Client: How does the starting design sit on its target? The target is a DUF86 domain-containing protein, or possibly one domain of it, and the design is a 74-residue minibinder.

Target: MSKKGREITDYLNDILGSINDVKEFVSGMTYDAFAADKKTVNAVIRSLEVLGEATKHVPASFRNRHPNIPWNKMAGMRDVLIHDYMGVDLKTVWKVAQERLPEIKPLVEGVVSEKGNE

Starting binder: QDDPTTPAGRRREFRRMRNTVLYQAFATGAEIPDIGAGDDDDAAEADLAQLSDEQYRYYRRQYLAFLRRRRAAQ

Modelled complex:
Amino acid sequence: MSKKGREITDYLNDILGSINDVKEFVSGMTYDAFAADKKTVNAVIRSLEVLGEATKHVPASFRNRHPNIPWNKMAGMRDVLIHDYMGVDLKTVWKVAQERLPEIKPLVEGVVSEKGNE
Amino acid sequence: QDDPTTPAGRRREFRRMRNTVLYQAFATGAEIPDIGAGDDDDAAEADLAQLSDEQYRYYRRQYLAFLRRRRAAQ
């Protein structure tokens, strides 16, 4: 199979990689430590932007087959973070990192495993 | 800059409102208001192309009410 561009699996793996990076970056931190650590904050925000950008490249037909993954919310997050429309709310970023990403990780892993078995 | 006096400016402002709602709903679990923010991004973009003044104002009111509810839920 000749590949000149990126496949759906590449974007799914970018999503997983971003989730894993965020988990590593905030590992063992409290919110106060996170909020005071500008390098970590910037790294987390960048990873969330990569996650949302990769989500935008997953075709709608594929996303519609997996409605338990909140694709449109993940993509919407990226646009907010890029434009800083409402200012950076670190508590919201922290909540995504600590709560939402761990919840969606096994869902995306299942999709990648299913795609690999086709 | 969003210029709501033009159709393109209105579409850009609406996209930002929609994305703000989606992000807040993602982070907090809040219910998404009636602003055309469904799961089908292509259908939502097609609807933006036909957005009337009255529909735009309706969605903007829903968005502002959502923000007020989020603040009150602090």
């Amino acid at each position: 199979m000749s590949k000149k561009g990126r496949e759906i699996t590449d974007y799914l793996n970018d999503i997983l990689g971003s989730i894993n990076d965020v988990k590593e970056f905030v590992s063992g931190m409290t919110y106060d430590a996170f909020a005071a650590d500008k390098k970590t904050v910037n790294a987390v925000i960048r990873s969330l932007e990569v996650l949302g950008e990769a989500t935008k490249h997953v075709p709608a037909s594929f996303r519609n087959r997996h409605p338990n993954i909140p694709w449109n919310k993940m993509a919407g997050m990226r646009d907010v973070l890029i434009h800083d429309y409402m200012g950076v709310d670190l508590k919201t970023v922290w909540k995504v990192a600590q709560e939402r990403l761990p919840e969606i990780k096994p869902l995306v892993e299942g999709v990648v495993s299913e795609k690999g078995n086709e | 800059q969003d210029d709501p006096t033009t159709p393109a400016g209105r579409r850009r402002e609406f996209r930002r409102m929609r994305n703000t709602v989606l992000y807040q709903a993602f982070a907090t679990g809040a219910e998404i208001p009636d602003i055309g923010a469904g799961d089908d991004d292509d259908a939502a973009e097609a609807d933006l192309a036909q957005l009337s003044d009255e529909q735009y104002r309706y969605y903007r009111r829903q968005y502002l009410a959502f923000l007020r509810r989020r603040r009150a839920a602090q």

Consultant: Mainly through its first helix. Binder N19 lies against target G76 and D79, hydrogen-bonding to the latter. Binder L22 covers target N72, K73 and G76, while A25 also meets K73. Binder Y23 rests on target M77, V80 and T92, and F26 nestles among P70, K73, M74, M77, V96, R100 and I104. The backbone of binder A27 hydrogen-bonds to target R100. From a binder loop, the G38 backbone and D39 hydrogen-bond to target N72, and D41 forms a salt bridge with target R63.

Nothing here has been made or tested; all structures and outcomes are computed. Each round is compared with the parent sequence, the best design so far.

Client: Does Y63→M, in the binder's third helix, weaken or strengthen its grip?

Consultant: Neither; the predicted grip is essentially unchanged. Tyrosine and methionine both lack a lasting target contact here. The salt bridge from binder D41 to target R63 disappears, which suggests it is dispensable.

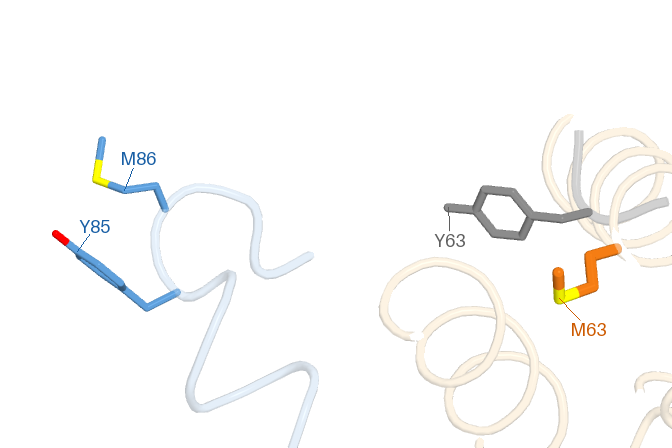
Y63→M near target Y85 and M86, with the old side chain gray, the new one orange and target residues blue. The close-ups each come from a single predicted structure, whose polar contacts are dashed; the description keeps to bonds found in a majority of the models.

Client: What does L22→M do to binding?

Consultant: It weakens predicted binding sharply. Leucine lies against target N72, K73 and G76, whereas the methionine variant has no reliable pose. Both are hydrophobic, so leucine's compact, branched shape may matter.

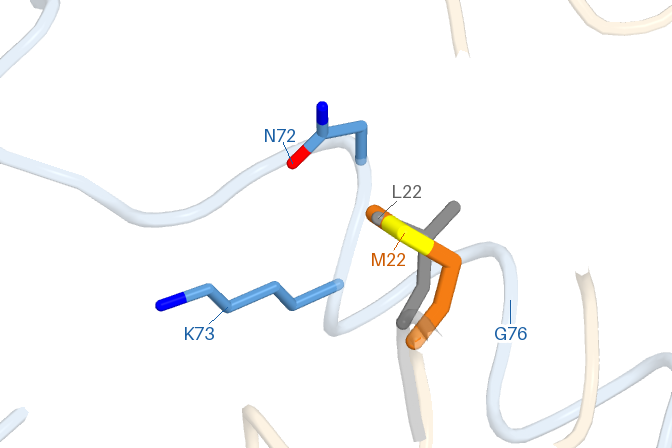
L22→M with target N72, K73 and G76.

Client: What happens to affinity with L22→W?

Consultant: Predicted affinity falls steeply, and the binder cannot be placed with confidence. Target G76 has no side chain, letting the helices approach closely, and tryptophan is plausibly too bulky for the space leucine fills.

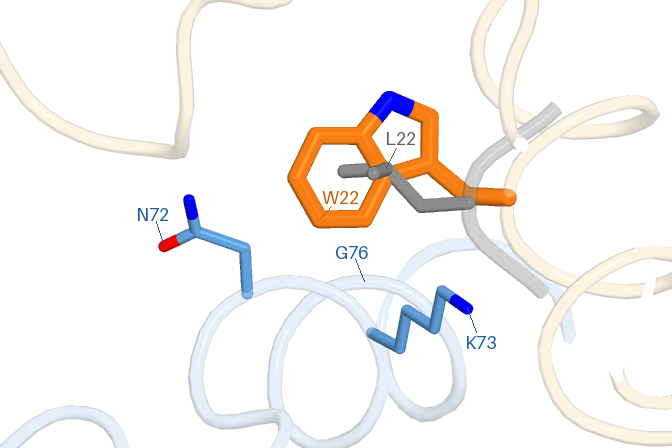
L22→W with target N72, K73 and G76.

Client: Is L22→R an improvement over the parent sequence?

Consultant: No, it is predicted to be a big step backward, with no dependable pose. Arginine would replace leucine's nonpolar contact with a positive charge beside target K73, probably a poor match.

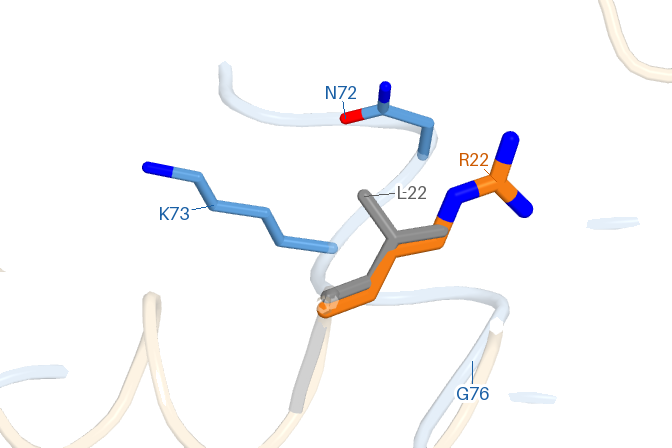
L22→R with target N72, K73 and G76.

Client: With T6→S, would the binder hold on more firmly?

Consultant: No, about as firmly as before in the predictions. This position lies in a loop near the binder's N-terminus, and neither side chain keeps contact with the target.

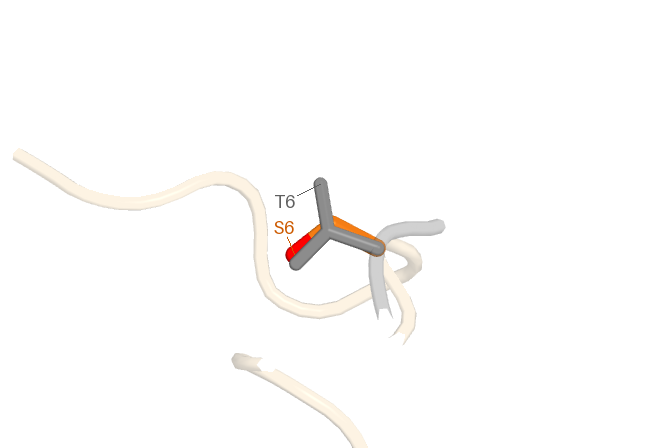
T6→S, with the old binder overlaid on the new pose and no target residue close enough to draw.

Client: Does L22→T weaken or strengthen the grip?

Consultant: It greatly weakens the modelled grip, leaving the pose uncertain. Threonine is shorter, more polar and less suited to a helix, so it probably cannot cover target N72, K73 and G76 as leucine does.

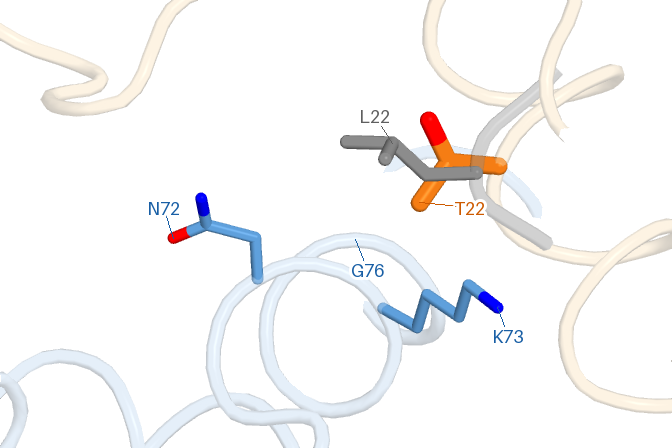
L22→T with target N72, K73 and G76.

Client: What does F26→Q do to binding?

Consultant: Predicted binding becomes much weaker, and no trustworthy pose emerges. The phenylalanine ring sits in a largely hydrophobic target pocket that includes M74, M77, V96 and I104. Glutamine's polar amide is presumably a poor substitute for that broad, oily surface.

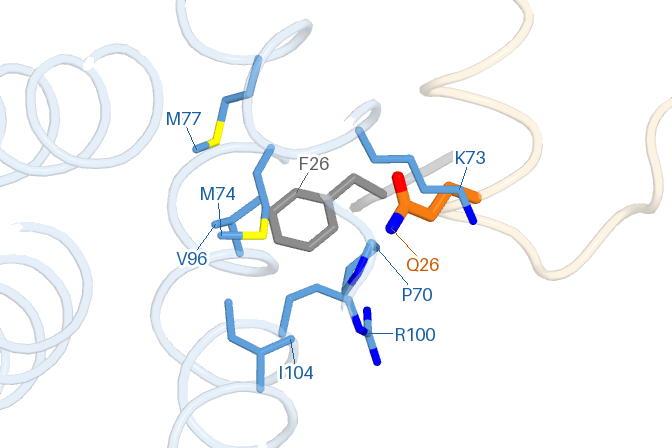
F26→Q overlaid on the earlier design's pose, among target P70, K73, M74, M77, V96, R100 and I104.

Client: What happens to affinity with L22→K?

Consultant: Computed affinity drops heavily, and the binder's placement is unresolved. Lysine has a hydrocarbon stem, but it lacks leucine's branching and would bring a like charge toward target K73. Either could spoil the fit.

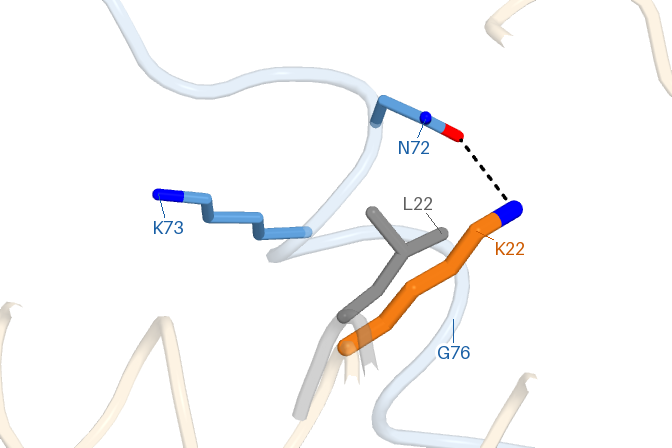
L22→K with target N72, K73 and G76.

Client: Is D39→T an improvement?

Consultant: No, it is predicted to be on par. The loop aspartate hydrogen-bonds to target N72, while threonine makes no persistent contact. That bond seems to contribute little, perhaps because water can satisfy the same groups.

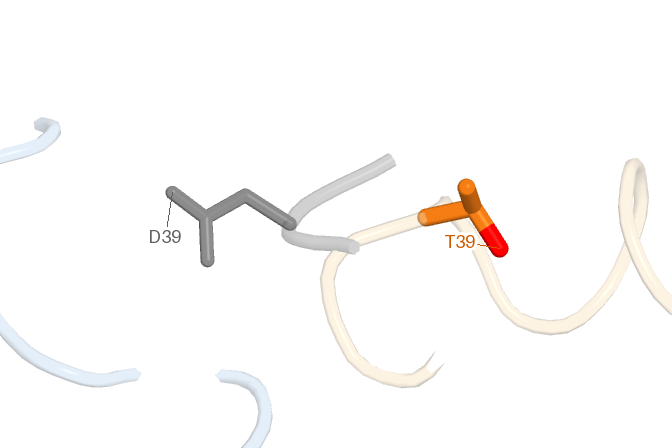
D39→T, with the old binder overlaid on the new pose and no target residue in drawing range.

Client: Would T20→R make the binder hold more firmly?

Consultant: No, the expected hold is about the same. Threonine, in the first helix, only grazes target V80. Arginine reaches target D84 and forms a salt bridge, and binder R16 also settles against D84. The cost of pulling these charges away from water may offset the gain, so the parent sequence stays.

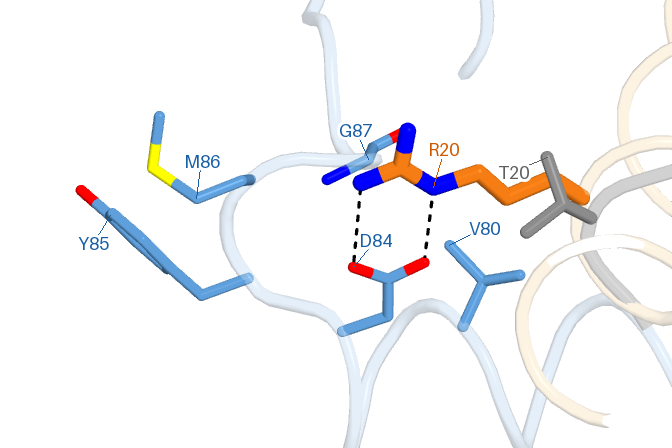
T20→R with target V80, D84, Y85, M86 and G87.

Client: Does F26→D weaken or strengthen the grip?

Consultant: It weakens the predicted grip severely, with no credible pose. Although target K73 and R100 offer positive charges, aspartate cannot reproduce the ring's hydrophobic packing. As with glutamine, the likely problem is a smaller, polar group in a greasy pocket.

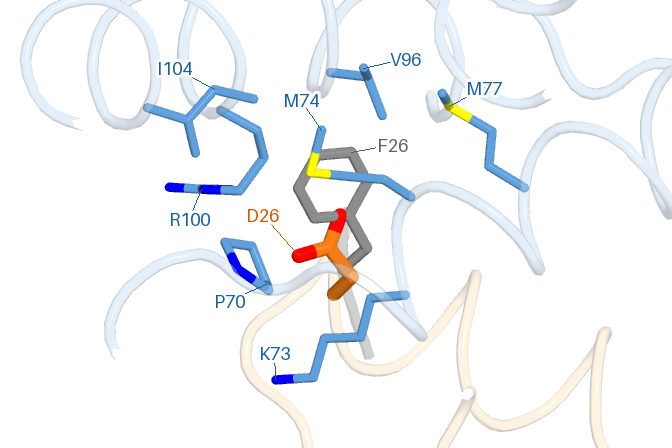
F26→D overlaid on the earlier design's pose, among target P70, K73, M74, M77, V96, R100 and I104.

Client: What does A25→S do to binding?

Consultant: It strengthens predicted binding. Alanine simply rests against target K73; serine keeps that contact and adds a hydrogen bond to it. The hydroxyl plausibly gives the lysine a polar partner with little added bulk. This variant becomes the parent sequence.

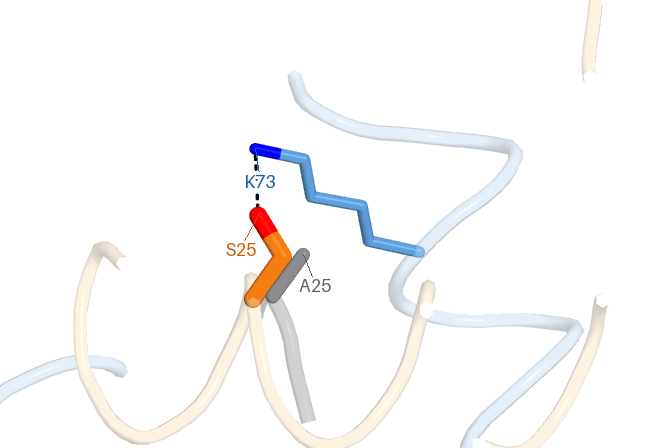
A25→S with target K73.

Client: What happens to affinity when F66→M is introduced?

Consultant: Predicted affinity falls a long way. Neither residue has a steady target contact at this third-helix position. Elsewhere, binder R70 gains a salt bridge to target D84 and touches G87, while the binder G38 backbone loses its hydrogen bond to target N72. These shifts do not clearly explain the drop; the ring may support the binder's own fold.

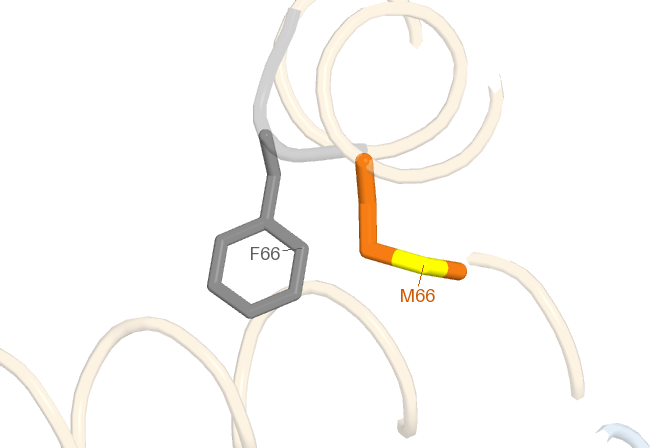
F66→M, with the old binder overlaid on the new pose and no target residue near enough to show.

Client: Is Q50→L an improvement over the parent sequence?

Consultant: No, the predictions put it level. Neither residue engages the target from this spot in the second helix, so the added hydrophobicity has no evident partner there.

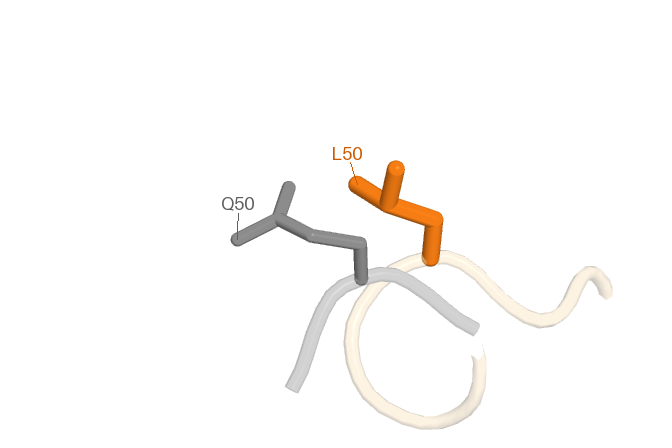
Q50→L, with no target residue close enough to draw.

Client: With Q74→R, would the binder hold more firmly?

Consultant: No, about as firmly, as modelled. The C-terminal glutamine brushes target D89, and arginine turns that into a salt bridge. A charge pair on a presumably mobile chain end may be worth little, and the mutation is not kept.

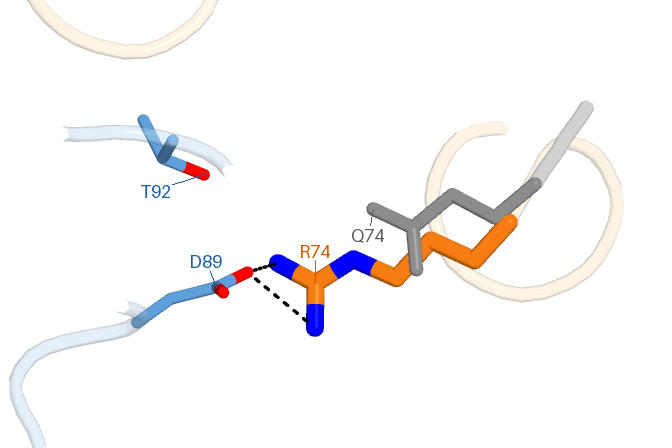
Q74→R with target D89 and T92.

Client: Does T20→F weaken or strengthen the grip?

Consultant: It strengthens the predicted grip greatly. Yet phenylalanine, like threonine, only skims target V80, so its own contact does not explain the gain. The changes lie elsewhere: binder L22 regains a contact with target G76 that the parent sequence lacks, the binder A30 backbone hydrogen-bonds to target K73, and binder I32 leans on that lysine. Meanwhile, binder S25 loses both its bond and its packing with K73, and binder G38 loses its bond to target N72.

The ring may change how the binder settles, though that is an inference. The new parent sequence carries A25→S and T20→F.

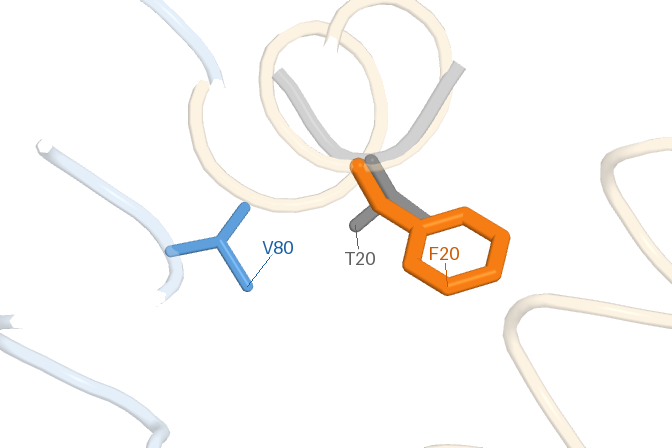
T20→F with target V80.

Client: What does D53→E do to binding?

Consultant: Nothing notable; predicted binding holds steady. The mutation lengthens a third-helix side chain while keeping its charge, and neither version maintains contact with the target.

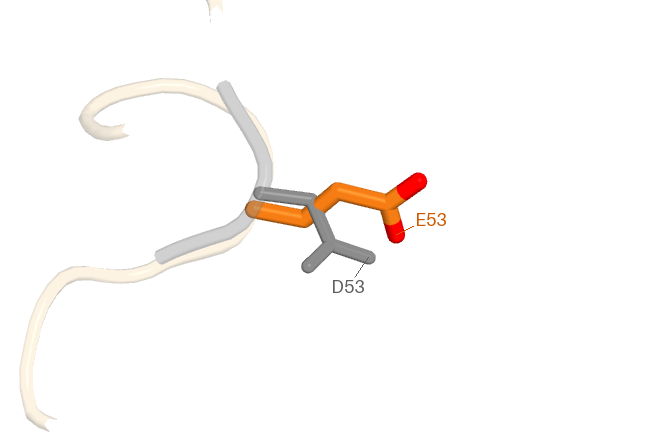
D53→E, with no target residue in drawing range.

Client: What happens to affinity with Q24→M?

Consultant: Computed affinity stays about level. Glutamine, in the first helix, just reaches target T92, and methionine packs against it more fully. This small patch apparently offers too little to matter, so glutamine stays.

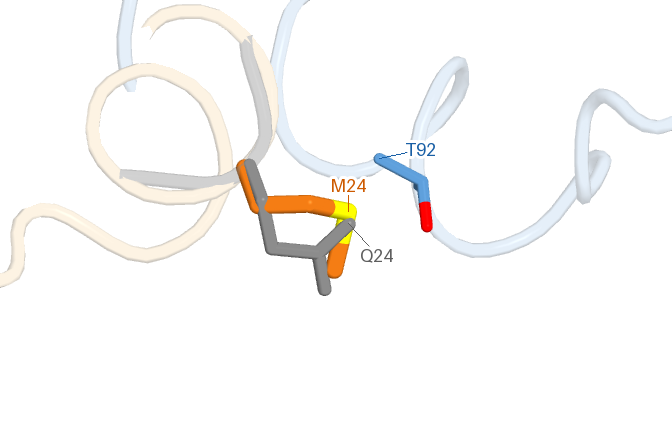
Q24→M with target T92.

Client: Is L22→N an improvement?

Consultant: No, it is predicted to be far worse. Asparagine keeps contact with target N72 and K73 but loses G76. Binder I32 also leaves K73, while binder D34 comes against target N72 and hydrogen-bonds to it. Asparagine is branched like leucine but polar, so the substitutions here together suggest that size, shape and hydrophobicity all count.

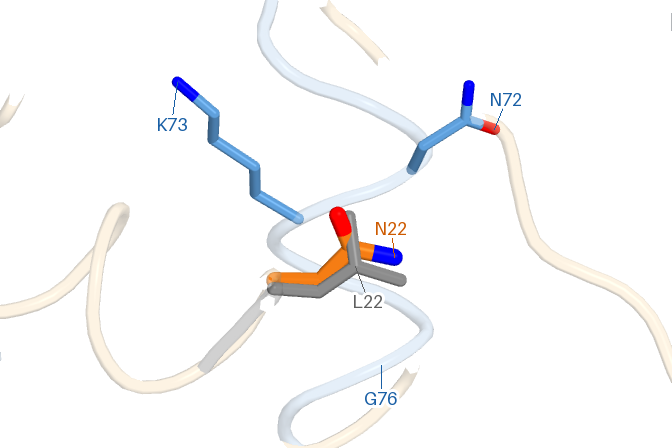
L22→N with target N72, K73 and G76.

Client: Which design comes out best overall?

Consultant: The one carrying A25→S and T20→F. It has a confidently modelled interface and is predicted to bind far better than the start.

Final binder: QDDPTTPAGRRREFRRMRNFVLYQSFATGAEIPDIGAGDDDDAAEADLAQLSDEQYRYYRRQYLAFLRRRRAAQ

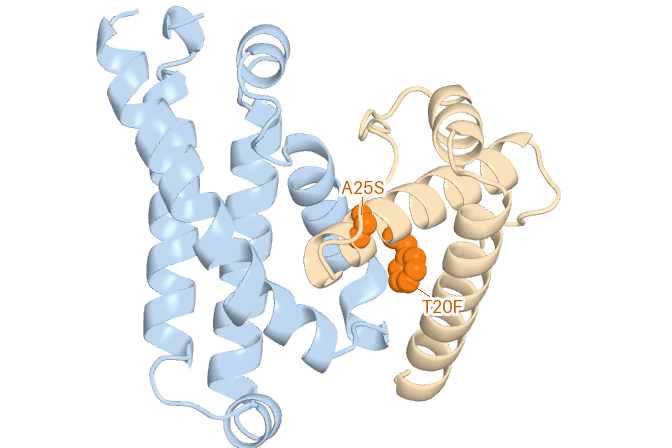
The whole final complex, with the target pale blue, the binder pale orange and side chains that differ from the start as orange spheres.

Client: What does this target want from a binder?

Consultant: The predictions favor a helix anchored by leucine at binder position 22, against target N72, K73 and G76, and phenylalanine at 26, in the pocket around target M74, M77, V96 and I104. Beside them, binder N19 bonds to target D79 and Y23 covers target M77, V80 and T92, though neither is varied here.

They also favor phenylalanine at binder position 20, apparently for an indirect effect, and serine at 25, although its bond to target K73 is gone in the final design. There, binder A30 and I32 engage K73, while I35 and A37 meet target N72. Phenylalanine at binder position 66 is worth keeping too: in the final model it lies on target V80, D84 and G87, with binder R69, R70 and A73 extending the contact across target D84, M86 and G87.

The predictions argue against every replacement tried for binder L22, polar residues in place of F26, and methionine at 66. Extra salt bridges at the rim and mutations away from the interface mostly leave predicted binding where it is.